Q: What surface does this minibinder cover on its target, a DUF2922 domain-containing protein from Bacilli?

Target: MAKTLELIFETAANKAVTLTVDEPREDLTAQEIITGMQAIVAQNVFEVGGSPFALAKGARVVERTVVEYEV

Starting binder: SKLSAREAIAALFENAGLIPPEPEGYMSRVRVKVDGKEISKKEFKKINKKAIKKMKKKGKISEEEAKAAIEDLDAQ

The predicted pose of the binder on its target:
Amino acid sequence: MAKTLELIFETAANKAVTLTVDEPREDLTAQEIITGMQAIVAQNVFEVGGSPFALAKGARVVERTVVEYEV
Amino acid sequence: SKLSAREAIAALFENAGLIPPEPEGYMSRVRVKVDGKEISKKEFKKINKKAIKKMKKKGKISEEEAKAAIEDLDAQ
């Protein structure tokens, strides 16, 4: 099943920004994700609506599963 | 030297350990939502163009590399 990794940031203007990565590496640990998000904020090259990313709020892995029942 | 938009942005995510190395498709793998709404492809391109310009300002890429990456991004 396809997985996505959602990286949840907040800008300096308190806007929630989610970067969604399709089919992330299977061996990523929580610490690697947290460290990577902090590095993205520290790079200070991304902004939305004129406000830079300021905070790494969290991350989640989303997997969609469909079970069909025939009636 | 030519630097595609994919290569310029991918280096940030690869260096952060967030994506596997990929020959292509890095830009198609990353989507952005703002306040719960997925943004348009045009808005996504704008965010990436600004990031490329800031990378140039910070000395991470040359002016020629930034120009090539922006031209590549605009062609998509």
């Amino acid at each position: 099943m396809a997985k996505t990794l959602e990286l949840i940031f907040e800008t300096a203007a308190n806007k929630a920004v989610t970067l969604t990565v399709d089919e992330p590496r299977e061996d990523l640990t929580a610490q690697e994700i947290i460290t990577g998000m902090q590095a993205i904020v520290a790079q200070n090259v991304f902004e939305v609506g004129g406000s830079p990313f300021a905070l790494a709020k969290g991350a989640r892995v989303v997997e969609r599963t469909v079970v069909e029942y025939e009636v | 030297s030519k630097l595609s938009a994919r290569e310029a942005i991918a280096a940030l995510f690869e260096n952060a350990g967030l994506i596997p190395p990929e020959p292509e498709g890095y830009m198609s793998r990353v989507r952005v939502k703002v306040d719960g709404k997925e943004i348009s492809k045009k808005e996504f391109k704008k965010i990436n163009k600004k990031a490329i310009k800031k990378m140039k300002k910070k000395g991470k890429i040359s002016e020629e590399e930034a120009k090539a990456a922006i031209e590549d991004l605009d062609a998509q």

A: It covers an exposed strand, a neighboring helix and the loops beside them. A binder strand pairs with the target strand around Thr18 and Thr20, while two binder helices meet the target loop carrying Val45 and Phe46. All structures and changes in binding here are predictions, not measurements.

Q: The first step combines A16K, L18E and D35L. Binder Ala16 touches target Gly36 and Ile40, binder Leu18 also touches Gly36, and binder Asp35 hydrogen-bonds to the target's own Ala16. Any binding penalty?

A: Yes, a large predicted penalty. The variant cannot be placed reliably on the target. Charges at snug, nonpolar contacts may be responsible, but the edits cannot be separated.

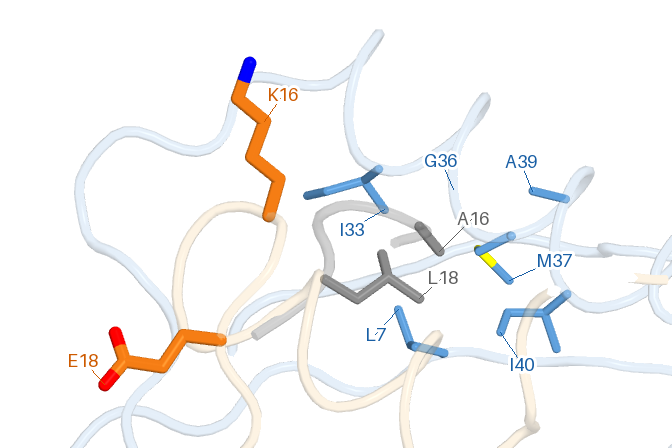
L18E and A16K overlaid on the earlier pose near target Gly36 and Ile40, with old side chains gray, new ones orange and target residues blue. Each close-up shows one of several predicted models, with close polar atoms joined by dashes; the discussion ignores those that don't recur across predictions.

Q: Binder Arg29 hydrogen-bonds to the backbone of target Asp22. Does the R29A variant still hold on as well?

A: Yes, and far better in the prediction, so it becomes the baseline. Ala29 keeps the bond between backbones, while binder Phe13 gains target Leu7 and binder Leu18 gains target Leu5. The smaller side chain may let the binder settle more closely.

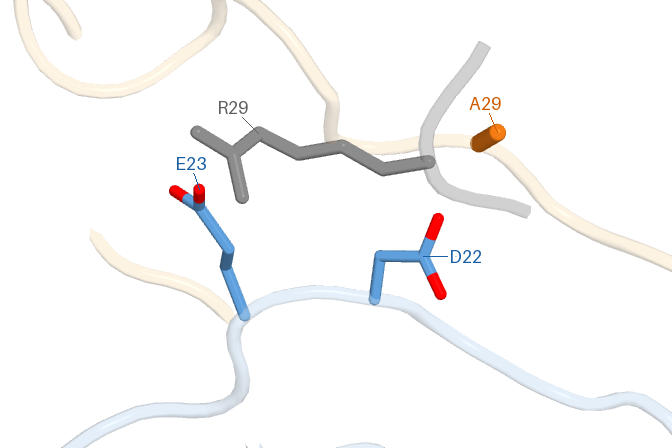
R29A beside target Asp22 and Glu23.

Q: Binder Ser28 grazes target Asp22, binder Ala29 bonds to it, and binder Lys54 meets target Val45 and forms a salt bridge with Glu47. Do S28Y, A29R and K54H together reduce affinity?

A: Yes, they reduce predicted affinity. His54 touches target Gln43 and Val45 without the salt bridge, Arg29 loses the backbone bond, and Tyr28 makes little contact. Either loss could contribute.

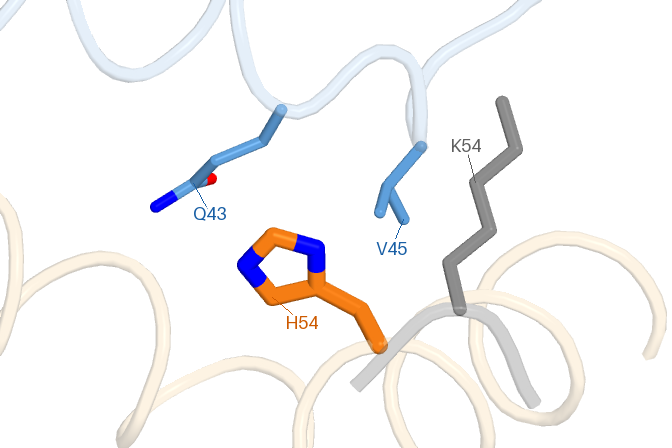
K54H near target Gln43 and Val45, with the old binder overlaid on the new pose.

Q: Binder Val32, on the strand, rests against target Leu19. What affinity change is expected for V32E?

A: A large decrease. Glu32 still reaches that leucine, but holding a charge against a hydrocarbon side chain probably costs favorable interactions with water.

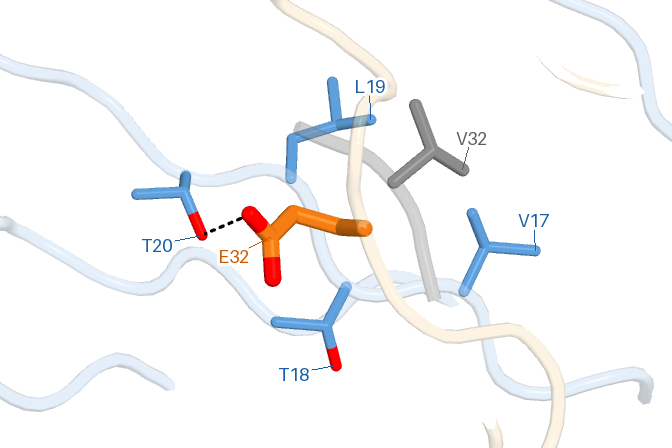
V32E opposite target Val17 through Thr20.

Q: Binder Ile19, in a loop, lightly brushes target Val21 through Arg25. Would I19Y hurt the grip?

A: Yes, it would greatly weaken modelled binding. Tyr19 brushes only target Arg25, and binder Leu18 and Pro20 lose their packing with target Leu5 and Arg25, respectively. The bulky ring may displace the loop.

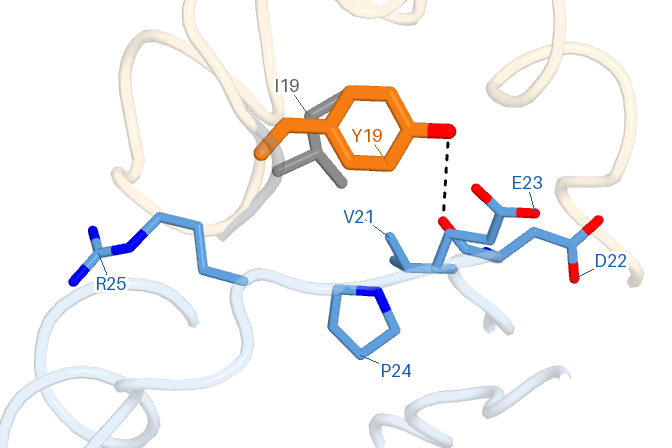
I19Y alongside target Val21 through Arg25.

Q: Any penalty from I19F, at that same lightly touching isoleucine?

A: Yes, a predicted penalty, though a smaller one. Phe19 finds no lasting contact, and binder Phe13 loses target Leu7, Val21 and Phe46. Both results suggest that an aromatic ring here disturbs packing elsewhere.

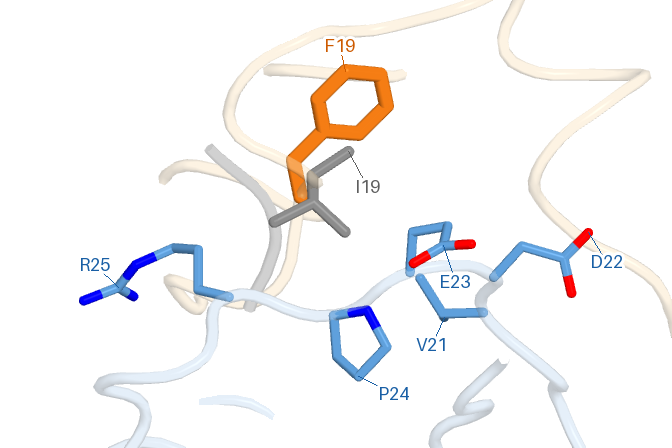
I19F alongside target Val21 through Arg25.

Q: Binder Phe13, on the first helix, sits among target Leu7, Leu19, Val21, Ile40 and Phe46. Does F13E hold on as well?

A: No, it is predicted to hold less well. Glu13 has no stable partner, and binder Ala16 leaves target Gly36 and Ile40. This hydrophobic pocket likely has little to offer a carboxylate.

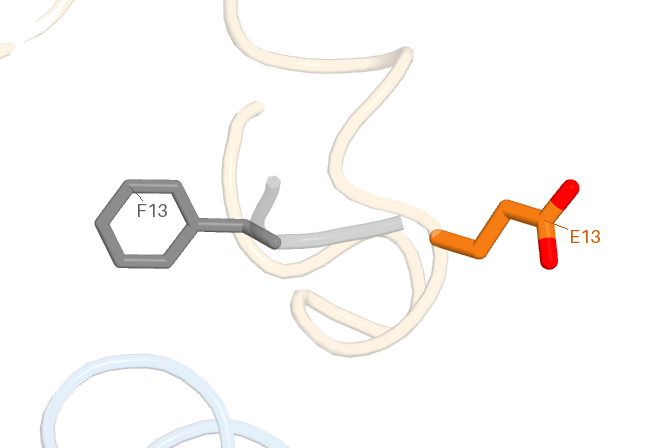
F13E with the old binder overlaid on the new pose and no target residue near enough to draw.

Q: Next come I19E, E24R and D35Y, all in binder loops. Ile19 skims target Val21 through Arg25, Glu24 has no lasting contact, and Asp35 bonds to target Ala16. Do they reduce affinity?

A: Yes, computed affinity falls sharply. No dependable bound arrangement emerges, so contacts cannot explain which edit matters.

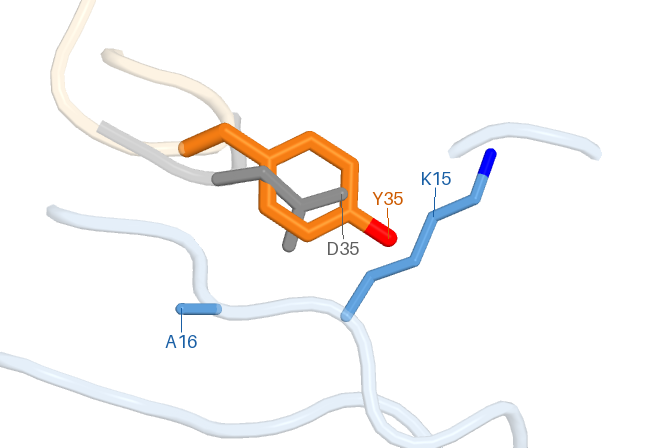
D35Y near target Lys15 and Ala16.

Q: Binder Leu18 lies against target Leu5 and Gly36 and shares a backbone hydrogen bond with target Arg25. What change is expected for L18R?

A: A large decrease in affinity, again without a reliable pose. The site probably needs a nonpolar side chain, which also fits the earlier combination containing L18E.

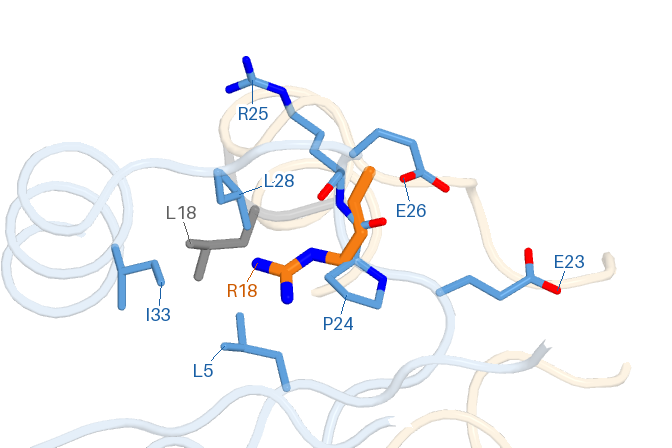
L18R overlaid on the earlier pose near target Leu5, Arg25, Leu28 and Ile33.

Q: Binder Arg31 pairs its backbone with target Thr20. Would R31L hurt the grip?

A: Yes, predicted binding weakens. Leu31 keeps the pairing, but binder Ala29 loses its bond to target Asp22. Arg31 forms a salt bridge with that aspartate in the starting design, so its charge may help steady this region.

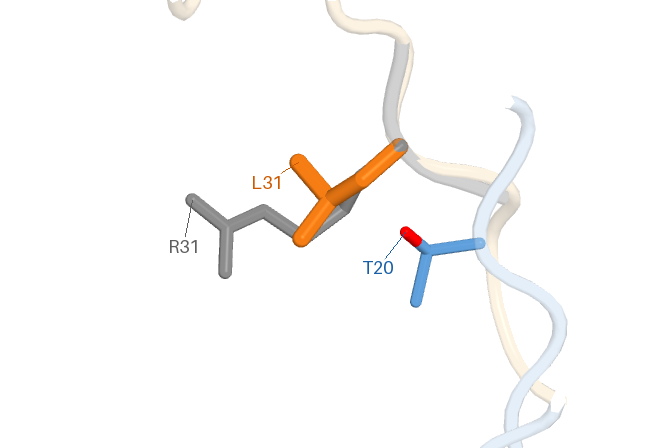
R31L opposite target Thr20.

Q: Binder Ser28, in the loop before the strand, only grazes target Asp22. Any penalty from S28P?

A: None; it's a predicted bonus, and S28P joins R29A in the baseline. Pro28 now packs against the aspartate. Its ring restricts the backbone and may hold the loop in a suitable shape.

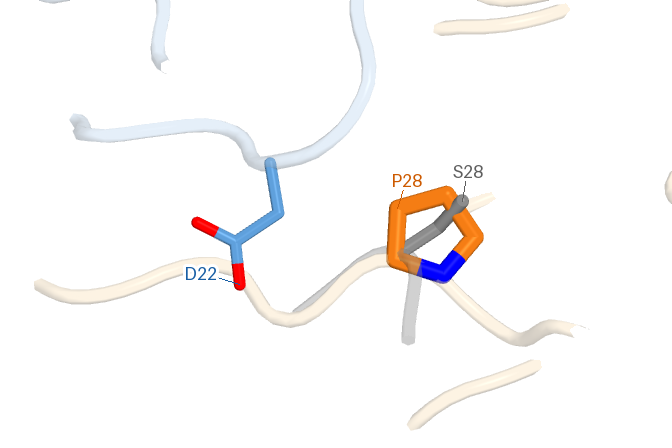
S28P beside target Asp22.

Q: Binder Ala11 has no steady partner, Leu12 touches target Gln43, Val45 and Phe46, and the binder's Gly17 backbone bonds to target Arg25. Does a variant with A11L, L12I and G17L hold on as well?

A: No, far less well in the prediction. Ile12 keeps target Val45 and Phe46 but loses Gln43, Leu17 keeps its bond, and Leu11 adds no contact. Glycine allows backbone shapes that leucine resists, so loop strain is possible, though no edit is isolated.

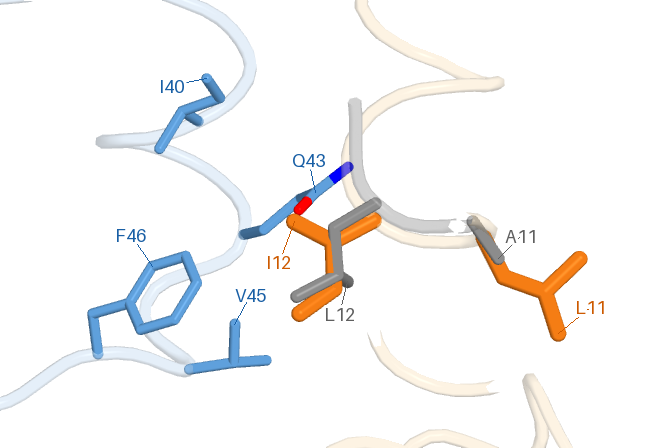
L12I and A11L near target Ile40, Gln43, Val45 and Phe46.

Q: Now L12I comes with V32I and K33E. Binder Leu12 has those same partners, Val32 touches target Leu19, and binder Lys33 pairs backbones with target Thr18. Does this reduce affinity?

A: No, it raises predicted affinity, and all three enter the baseline. Ile12 bonds to target Gln43 through its backbone and touches Val45 and Phe46, while binder Ile32 and Glu33 keep their predecessors' contacts. The contacts don't explain the gain, but L12I appears tolerable in this company.

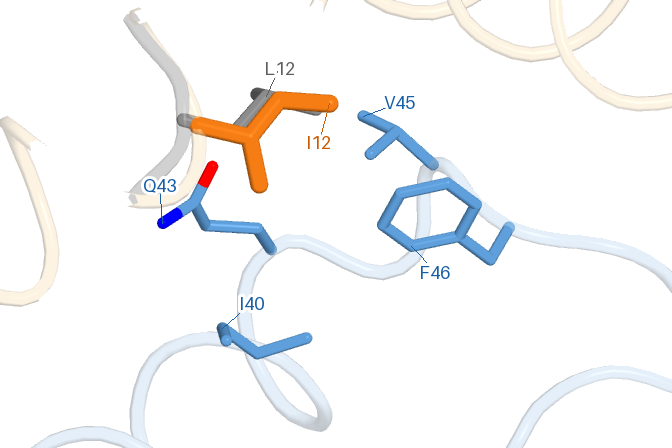
L12I near target Ile40, Gln43, Val45 and Phe46.

Q: Binder Phe13 still occupies its hydrophobic pocket. What affinity change is expected for F13M?

A: A large decrease. Met13 retains target Val21, Ile40 and Phe46 but misses Leu7 and Leu19. Being nonpolar seems insufficient; the broad ring probably fills the space better than a flexible chain.

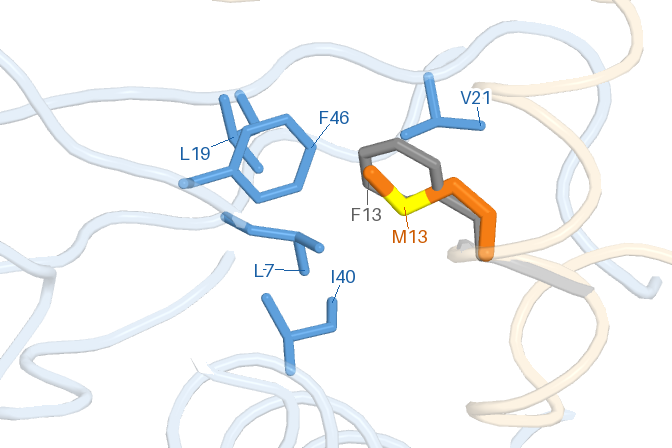
F13M among target Leu7, Leu19, Val21, Ile40 and Phe46.

Q: Binder Lys46, on the second helix, makes no lasting target contact. Would K46R hurt the grip?

A: No, modelled binding holds about steady, and the baseline keeps lysine. Arg46 also lacks a partner and preserves the charge, which likely explains the indifference.

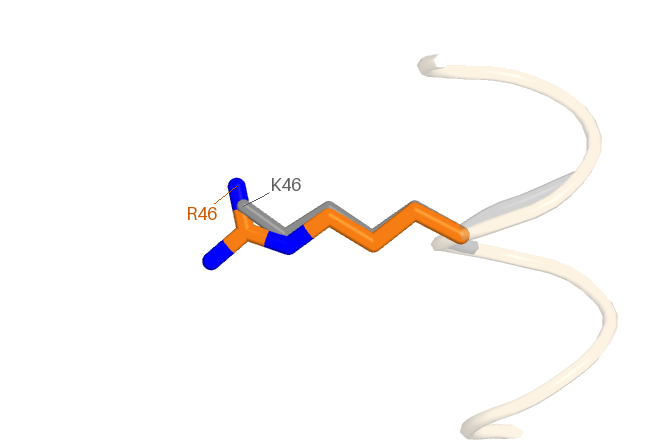
K46R, with no target residue near enough to draw.

Q: Binder Phe44, on that helix, also has no regular target partner. Any penalty from F44Y?

A: None to speak of is predicted, and no bonus either, so the baseline stays. Tyr44 remains off the interface. Binder Pro28 loses its packing with target Asp22, apparently at little cost here.

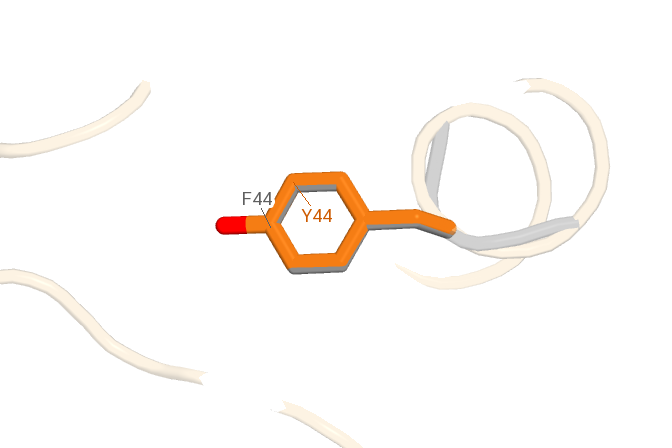
F44Y, with no target residue within drawing range.

Q: Binder Lys58 leans on target Asn44 and Val45, binder Lys60 brushes target Gln43, and binder Glu64 has no steady contact. With K58N, K60M and E64D, does it hold on as well?

A: Yes, about as well by prediction, and the edits are not kept. Asn58 bonds to the backbone of target Gln43, Met60 makes only glancing contact, and Asp64 stays unengaged. Binder Ile12 loses its bond to Gln43, so gains and losses may cancel.

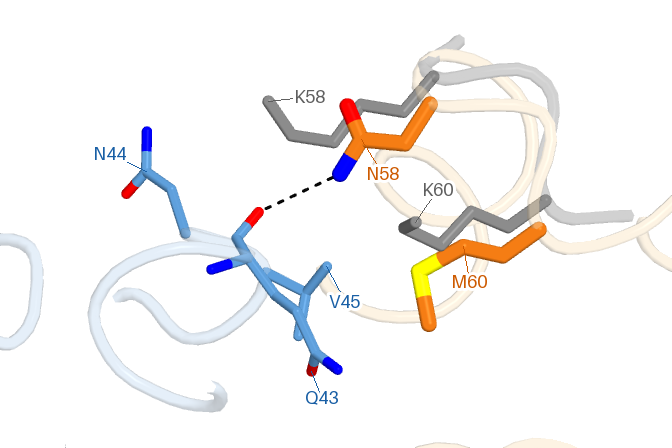
K58N and K60M near target Gln43, Asn44 and Val45.

Q: Binder Leu3 has no stable contact, Gly17 bonds to target Arg25, and binder Val30 rests on target Val21. Do L3F, G17L and V30I reduce affinity?

A: Yes, computed affinity drops greatly. Binder Leu17 and Leu18 both lack the former bonds to target Arg25, Ile30 merely skims target Thr20, and Phe3 adds no contact. G17L features in two large losses, which makes it suspect without isolating it.

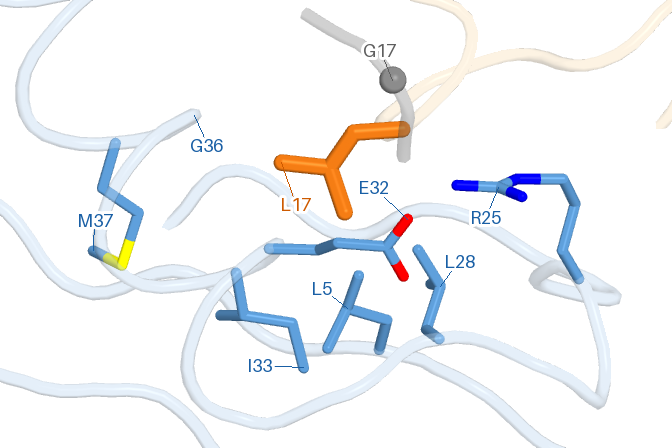
G17L near target Arg25, Leu28, Glu32 and Ile33.

Q: Binder Phe13 fills its pocket, Ala29 bonds to target Asp22, and binder Arg31 now has a salt bridge with that aspartate besides contacting target Thr20. What change is expected from F13I, A29R and R31V?

A: A large decrease in affinity. Ile13 reaches only target Val21. Val31 keeps just its backbone bond, while Arg29 takes over the salt bridge. An underfilled pocket is plausible, but separate steps favor the baseline residue at all three positions.

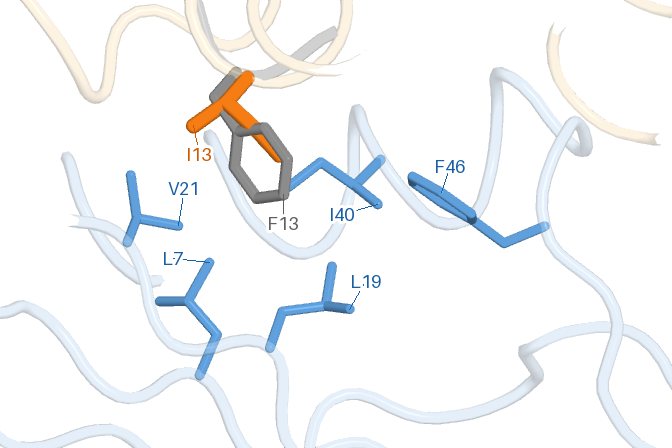
F13I among target Leu7, Leu19, Val21, Ile40 and Phe46.

Q: Which design comes out best overall?

A: The one carrying L12I, S28P, R29A, V32I and K33E. It is predicted to bind far better than the start, with a confidently modelled interface.

Final binder: SKLSAREAIAAIFENAGLIPPEPEGYMPAVRIEVDGKEISKKEFKKINKKAIKKMKKKGKISEEEAKAAIEDLDAQ

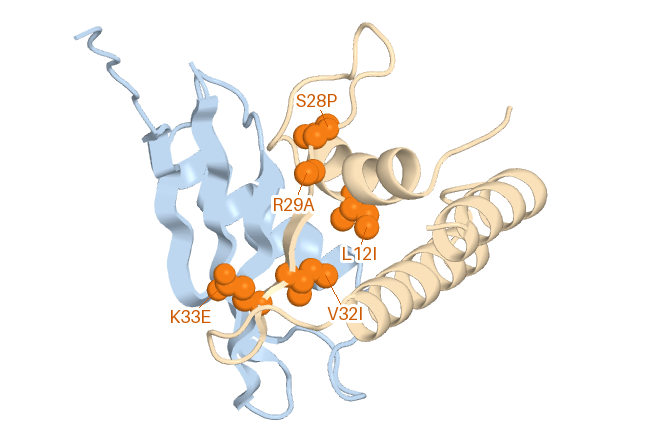
The final complex, with the target pale blue, the binder pale orange and side chains that differ from the start as orange spheres.

Q: What does this target want from a binder?

A: The predictions favor well-fitted hydrophobic side chains beside a paired strand. Binder position 13 prefers phenylalanine for the pocket of target Leu7, Leu19, Val21, Ile40 and Phe46. Around it, binder Ile12, a small Ala16 and a nonpolar Leu18 cover the neighboring surface.

Backbone hydrogen bonds from binder positions 29, 31, 33 and 35 run along target Asp22, Thr20, Thr18 and Ala16. Here the favored binder side chains are proline at 28, alanine at 29, arginine at 31 and a branched nonpolar residue at 32. The second helix covers target Val45, with binder Lys50 and Lys54 offering positive charge to target Glu47.

On the binder, the predictions argue against charge at 13, 18 or 32, slimmer substitutes for Phe13, aromatic rings at 19 and, less certainly, replacing Gly17. Conservative edits off the interface, at 44 and 46, make little predicted difference.